Side-chain swaps in a nanobody against Bacillus subtilis YjqA

The target is the uncharacterized protein YjqA: MGFIDGLLGNASTLSTAAVQEELAHILLEGEKVEAAFKLVRDLIVFTDKRLILVDKQGITGKKTEFQSIPYKSISRFSVETAGRFDLDSELKIWISGAELPAVSKQFKKDESIYDIQKVLAAVCM

The starting nanobody is: QLQLVESGGGLVQAGGSMRLSCAASRNVRFTLMGWHRQAPGKQRELVAKIWLTLTDYADSVKGRFTISRDNTKNTVYLQMNSLKVEDTAVYYCAAYDSSDDTVYWGQGTQVTVSS

Modelled complex:
């Protein structure tokens, strides 16, 4: 995490080593977490192979969903900025062939949506 | 495990330009890469770093040095323009392993700027 300081400007960036350990049961041998972002209970994780979305809220509150999206399958993404105070911003990500977004995430004003958008742009291009 | 080989160093006149290359032994597309330098009697200092397409520079080199990469060759470059005598140092390529914070270093390449 400290090594990418100055590249991204957000305090909500997580330790990649800690996330690597937490997700060891999902990651392939040799797969490395390169950046991770925490939203309340969700994690947005970029590896050297894929985007992983971790949703910890499941129906019972004890379930965790891991959604894996290969970078090549991402067809577009958008950021909708909020108006004045306390309005949420929204990140949407589409996969190839889908009319509806595969991912739709609300962000608070002070969260890392722009850093995440920059990483999405870099991994998709 | 990961090996880094620098090239392109040498002697150059002040005001001149030089390009350093760092070839990696495997895919480094997603790896945070950087250039550090160590002048005689000084500590090694960060010069530039690049992750994906994002870059950052030490203040002393902003506007004069450019870090870039070619992912098809697993190679990172440092283009050094408007060189000064104080840029004289051994330049080291670094790769940062995000999983355990290990840093892999090349052997270094000497850059000497003569007045």
């Amino acid at each position: 995490m400290g090594f990418i300081d100055g590249l991204l400007g957000n305090a909500s960036t997580l330790s990649t080593a800690a996330v690597q350990e937490e997700l060891a049961h999902i990651l392939l041998e040799g797969e490395k977490v390169e950046a991770a972002f925490k939203l309340v209970r969700d994690l947005i994780v970029f590896t050297d192979k894929r985007l992983i979305l971790v949703d910890k809220q499941g129906i019972t509150g004890k379930k965790t969903e891991f959604q894996s999206i290969p970078y090549k399958s991402i067809s577009r993404f958008s950021v909708e900025t909020a108006g004045r105070f306390d309005l949420d911003s929204e990140l949407k990500i589409w996969i190839s062939g889908a009319e509806l977004p595969a991912v739709s995430k609300q962000f608070k004003k002070d969260e890392s949506i722009y850093d995440i958008q920059k990483v999405l742009a870099a991994v998709c291009m | 495990q990961l090996q880094l080989v620098e090239s392109g160093g040498g002697l150059v006149q002040a005001g001149g330009s030089m390009r350093l290359s760092c070839a990696a032994s495997r895919n480094v597309r997603f790896t945070l890469m950087g250039w550090h330098r160590q002048a005689p009697g000084k500590q090694r200092e960060l010069v530039a770093k690049i992750w994906l397409t994002l870059t950052d520079y030490a203040d002393s080199v902003k506007g004069r040095f450019t870090i870039s990469r070619d992912n098809t060759k697993n190679t990172v470059y440092l283009q050094m323009n408007s060189l000064k005598v104080e840029d004289t140092a051994v330049y080291y390529c670094a790769a940062y392993d995000s999983s355990d914070d290990t840093v892999y270093w090349g052997q270094g390449t000497q850059v000497t700027v003569s007045s």

The site combines a hydrophobic N-terminal stretch of the target (F3, I4, L7), its C-terminal helix (K118, V119, A122, V123), and Y71 with the charged K32, E34 and D48. All structures and outcomes here are computed predictions, plausible but untested by experiment. Numbering is sequential along each chain, with no antibody scheme, and "the template" means the best design so far.

1. R29K in CDR1 is predicted to make the nanobody bind far more loosely. Binder R29 hydrogen-bonds to the backbone of target V123, and the shorter lysine may miss that bond in this arrangement, but there is no reliable pose to check. The template stays.

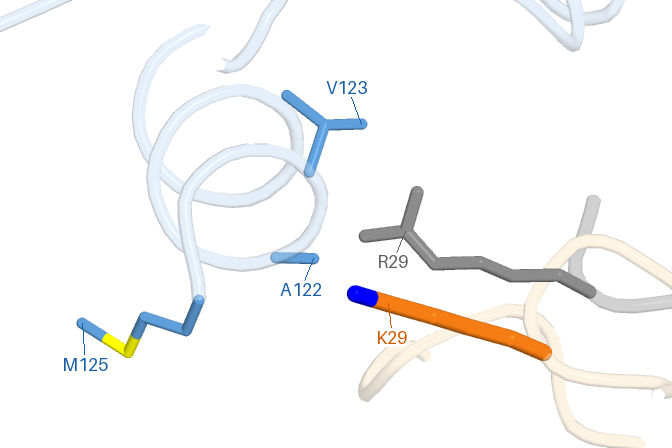
R29K beside target A122, V123 and M125, with the old side chain gray, the new one orange and target residues blue. Here and below, any dashes link polar atoms that lie close in one sampled model; some don't hold up in repeat predictions, and the text doesn't count them.

2. The model suggests that R29K with F30L greatly loosens binding. Binder F30 normally rests against target E34, D48, Y71 and V123, whereas this variant finds no convincing placement. Since R29K does that alone, we learn little about leucine.

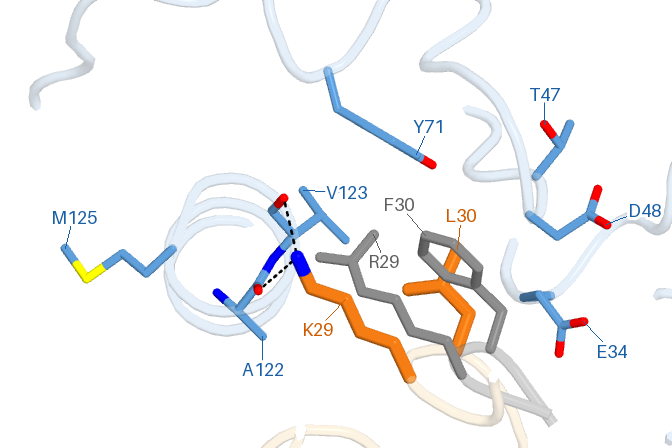
F30L and R29K with target E34, D48, Y71 and V123.

3. L52V and T53V, applied to CDR2, yield a binder predicted to roughly match the template. Position 52 moves from target A122 and V123 to V119. At 53, trading a hydroxyl for a methyl turns a glancing contact with target A122 into packing against K118 and A122. Hydrogen bonds lost elsewhere may offset this, and the pair is not adopted here.

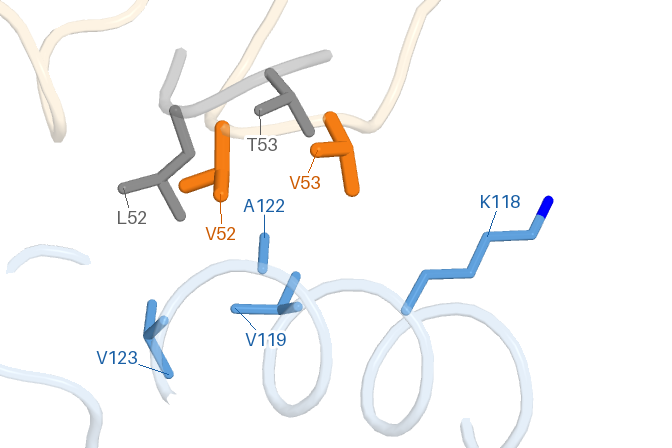
L52V and T53V with target K118, V119, A122 and V123.

4. Expect R29K with L32S to leave binding about where it was. Serine gives up the leucine's packing on target F3 and I4, the pose shifts, and binder W51 picks up target F3 and F46. Binder K29 bonds to the backbone of target A122, so the shift may be what makes lysine tolerable. The template is unchanged.

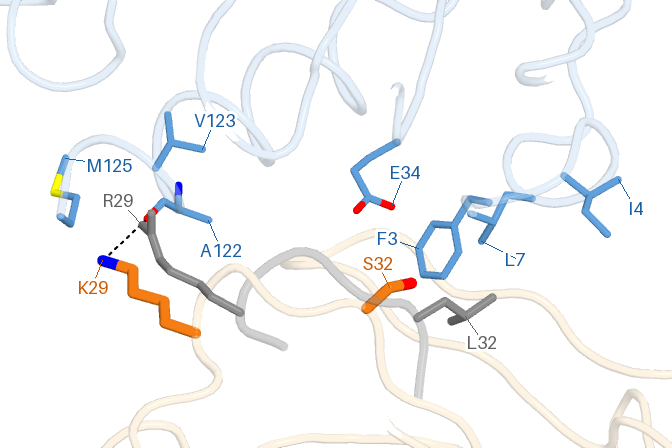
R29K and L32S with target F3, I4, E34 and A122.

5. Against the template, F30L, L52V and T53V slightly raise predicted affinity, and all three carry forward. Binder L30 keeps target E34, D48 and Y71 but releases V123, while W51 gains target F46. The valines make the same contacts as in design 3, which differs only at 30, so the small gain points to leucine, perhaps an easier fit than a rigid ring.

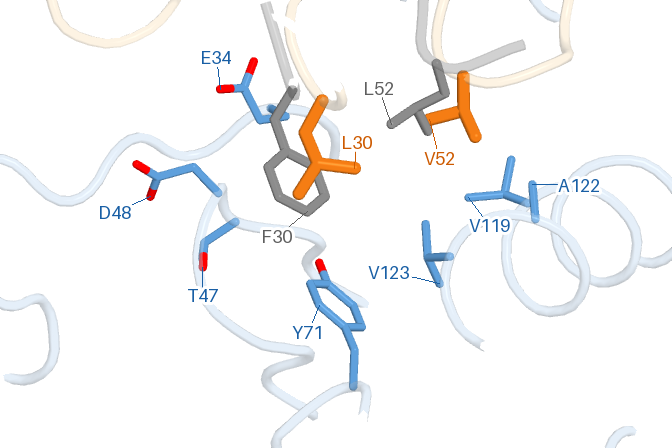
F30L and L52V with target E34, D48, Y71 and V119.

6. With L32S, the nanobody is predicted to bind more tightly, and this becomes the template. Where leucine lay against target F3 and I4, serine only grazes E34. The binder repositions, adding contacts from its R29 and V52 to target A122 and from W51 to target V123. A small residue here probably lets the loops settle onto the C-terminal helix.

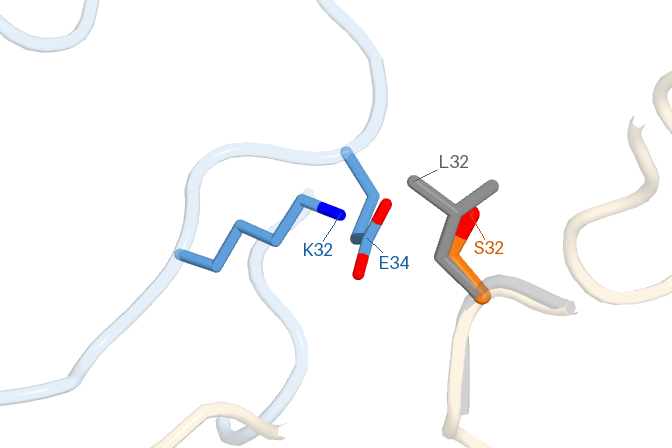
L32S near target K32 and E34, with the old binder laid onto the new pose.

7. The modeled complex suggests that V28I with R29K hardly changes binding, so the template stays. Neither residue at 28 holds a steady contact. Binder R29 bonds to the backbone of target A122, V123 and M125, while lysine keeps the M125 bond and leans on V123. A new hydrogen bond from binder S32 to target E34 may help compensate.

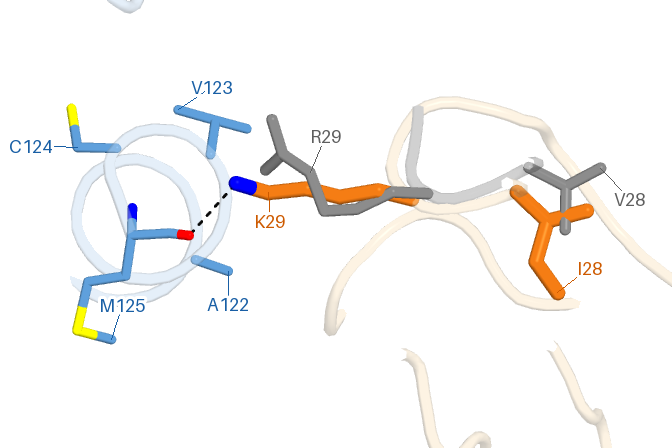
R29K and V28I with target A122 through M125.

8. L30N, S32R and W51L together yield a far looser binder in the prediction, with no trustworthy pose. In the template, L30 covers target Y71 and V123, and W51 spans target E34, A35, F46, V119 and V123. Polarity at 30, bulk at 32 or the missing indole could each be responsible.

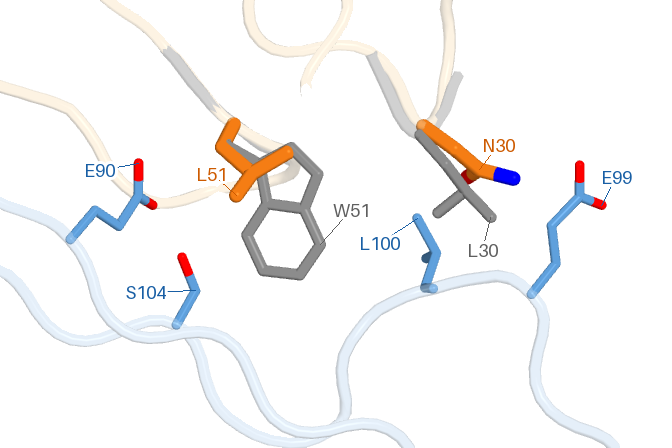
W51L and L30N with target E90, E99, L100 and S104, the old binder overlaid on the new pose.

9. There is reason to expect much weaker binding from S32W, W51K and T55L. Lysine puts a charge where the indole met a largely hydrophobic patch, and tryptophan may crowd the space by target E34. Binder T55 had no lasting contact. With no dependable pose, the blame cannot be divided.

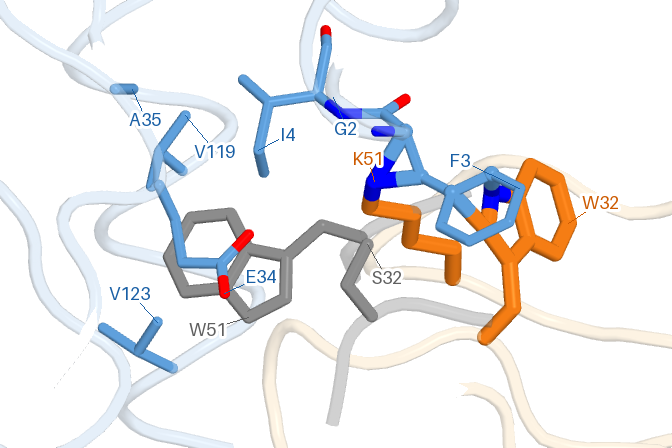
W51K and S32W with target F3, E34, V119 and V123.

10. Relative to the template, L30K, Y96A and S98Y sharply lower computed affinity and leave the placement uncertain. In CDR3, Y96 only brushes target K32, and S98 skims target G30, E31 and D48. That makes the new charge at 30, by target Y71 and V123, a reasonable suspect, though it is not isolated.

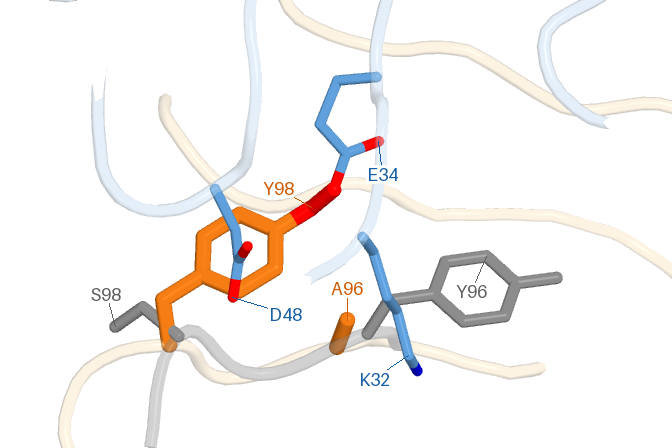
S98Y and Y96A with target K32, E34 and D48, the old binder superimposed on the new pose.

11. Once L30H, S32Y and T55W go in, the nanobody is predicted to bind far more loosely and no longer docks convincingly. Histidine brings a polar ring to the leucine's spot against target Y71 and V123, while the other swaps add considerable bulk. Any of them might disrupt the fit.

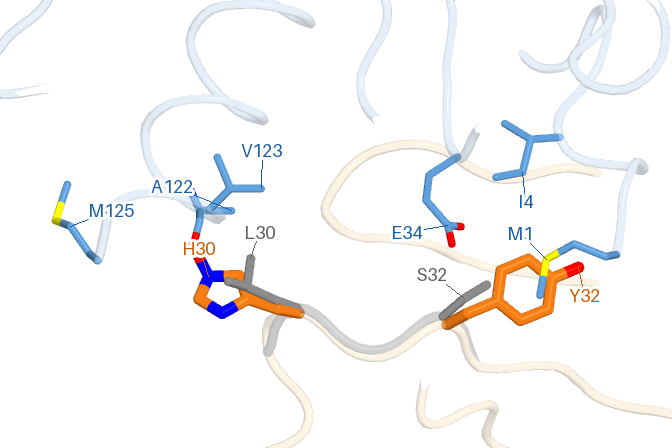
L30H and S32Y with target I4, E34 and V123, the old binder laid onto the new pose.

12. The model suggests that R29K with T102V tightens binding, and both carry forward. As in design 7, lysine retains only the backbone bond to target M125, and binder S32 bonds to target E34. Binder V52 also gains target V123, and S98 gains target K32. Position 102 makes no steady contact before or after, so the contacts do not readily explain why this pair does better.

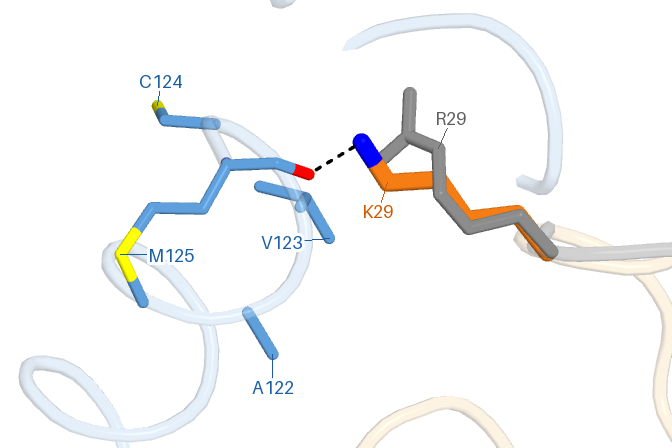
R29K with target A122, V123, C124 and M125.

13. L30F, applied alone, yields a far looser predicted binder, without a credible pose. Binder L30 sits against target D48, Y71 and V123. The starting design accommodated phenylalanine, so the shifted pose has probably left too little room for it.

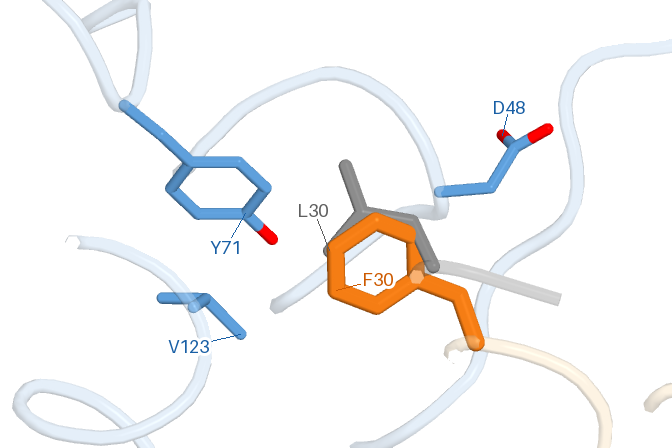
L30F with target D48, Y71 and V123.

14. Expect K29Y, Y57M and D97Q to weaken binding. The backbone bond from position 29 moves from target M125 to A122, while 57 and 97 remain marginal contacts. Target K32 loses its salt bridge with binder D100 and its packing with S98, and ends up near binder K49. Poorer electrostatics may explain the drop, though no single swap can be blamed.

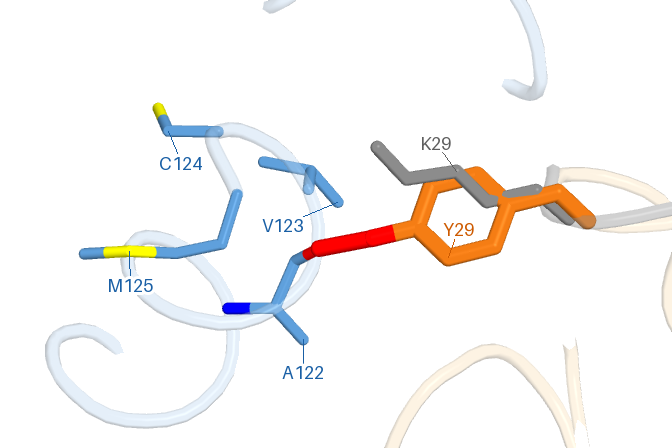
K29Y with target A122 through M125.

15. With the template as baseline, W51Y greatly lowers predicted affinity, and no reliable pose emerges. The tryptophan lies across target E34, F46, V119 and V123. Tyrosine is also aromatic, but its smaller ring and polar tip presumably cannot cover the same surface.

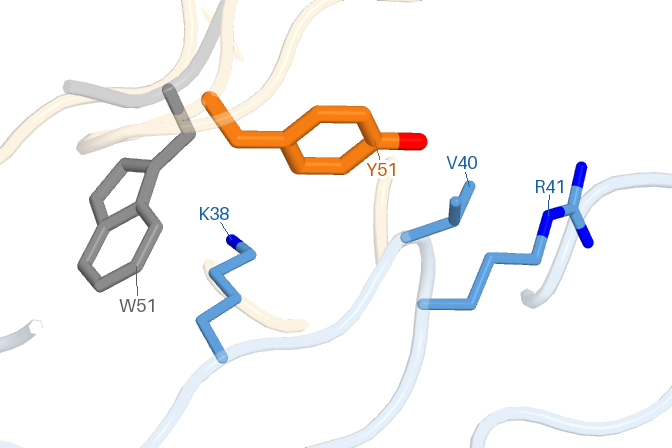
W51Y with target K38, V40 and R41, the old binder overlaid on the new pose.

16. With T31D, the nanobody is predicted to bind much as before, and the swap is dropped. Threonine had no stable contact, while aspartate sits near the like-charged target D48. Any repulsion may be balanced by binder L54 and D56 reaching target L7 and G6, respectively.

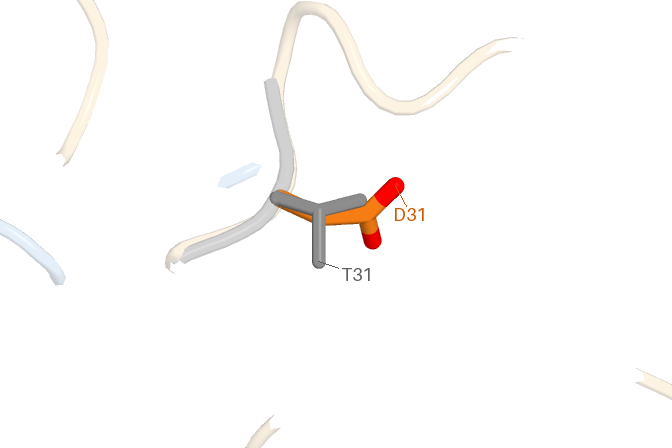
T31D, with no target residue close enough to draw.

17. The model suggests that K29R with L30F loosens binding drastically. The template's bond to target M125 and packing around Y71 give way to an uncertain placement. Arginine worked beside L30 in design 6, so phenylalanine is the likelier cause, as in design 13.

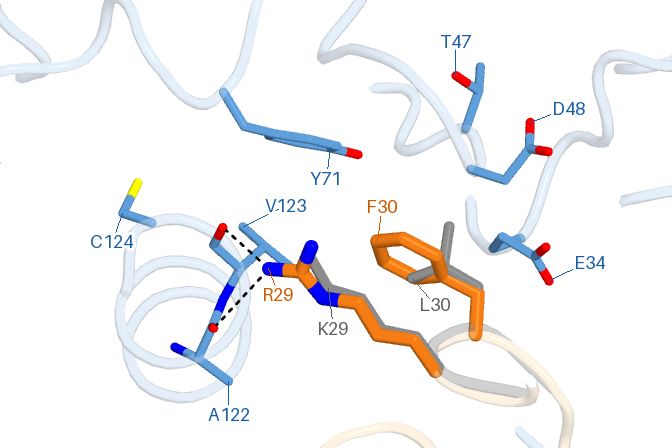
L30F and K29R with target D48, Y71 and V123, the old binder superimposed on the new pose.

18. L30F with V52L yields a far looser predicted binder. Binder F30 keeps target Y71 and V123 but loses D48, and L52 touches target A122 and V123 just as valine did. Elsewhere, binder S32, W51 and V53 lose target E34, V123 and A122, respectively, suggesting that the larger side chains displace their neighbors.

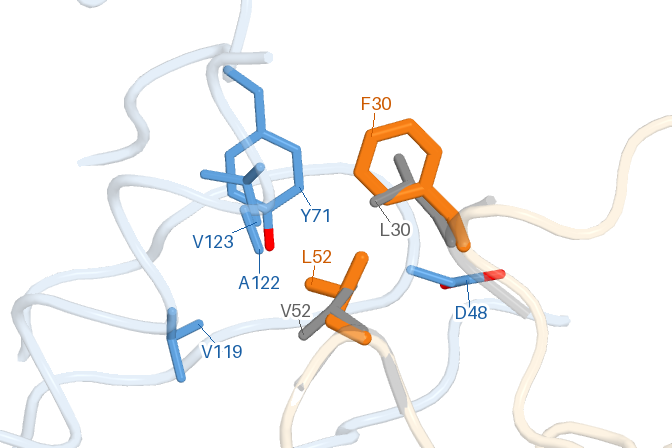
L30F and V52L with target D48, Y71, A122 and V123.

The best overall is design 12, carrying R29K, F30L, L32S, L52V, T53V and T102V. It is predicted to bind far better than the start, with moderate confidence in its interface.

Its sequence is: QLQLVESGGGLVQAGGSMRLSCAASRNVKLTSMGWHRQAPGKQRELVAKIWVVLTDYADSVKGRFTISRDNTKNTVYLQMNSLKVEDTAVYYCAAYDSSDDVVYWGQGTQVTVSS

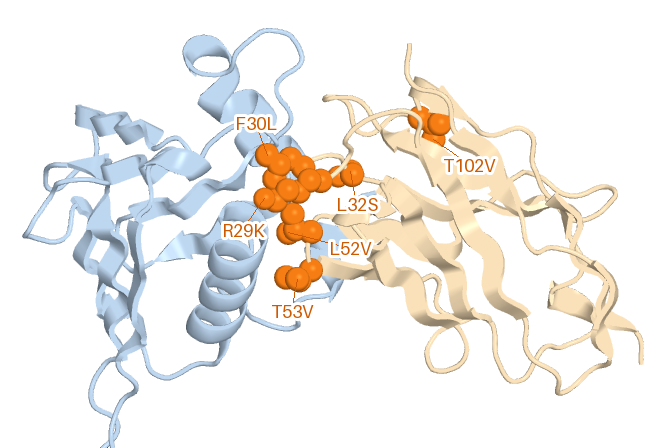
The final complex, with the target pale blue, the binder pale orange and side chains changed from the start as orange spheres.

For this target, the predictions favor a hydrophobic CDR2, with W51 across target E34, F46, V119 and V123, and V52, V53 and L54 along the C-terminal helix. In CDR1 they favor leucine at 30 against target Y71 and a small serine at 32 that can bond to target E34. Position 29 suits a hydrogen-bond donor for the target's C-terminal backbone, with lysine tolerated only in designs that also carry S32. In CDR3, S98 and the acidic D100 engage target K32. The predictions argue against replacing W51 or restoring F30 in this pose and, less certainly because those swaps came in groups, against polar residues at 30 or bulky ones at 32.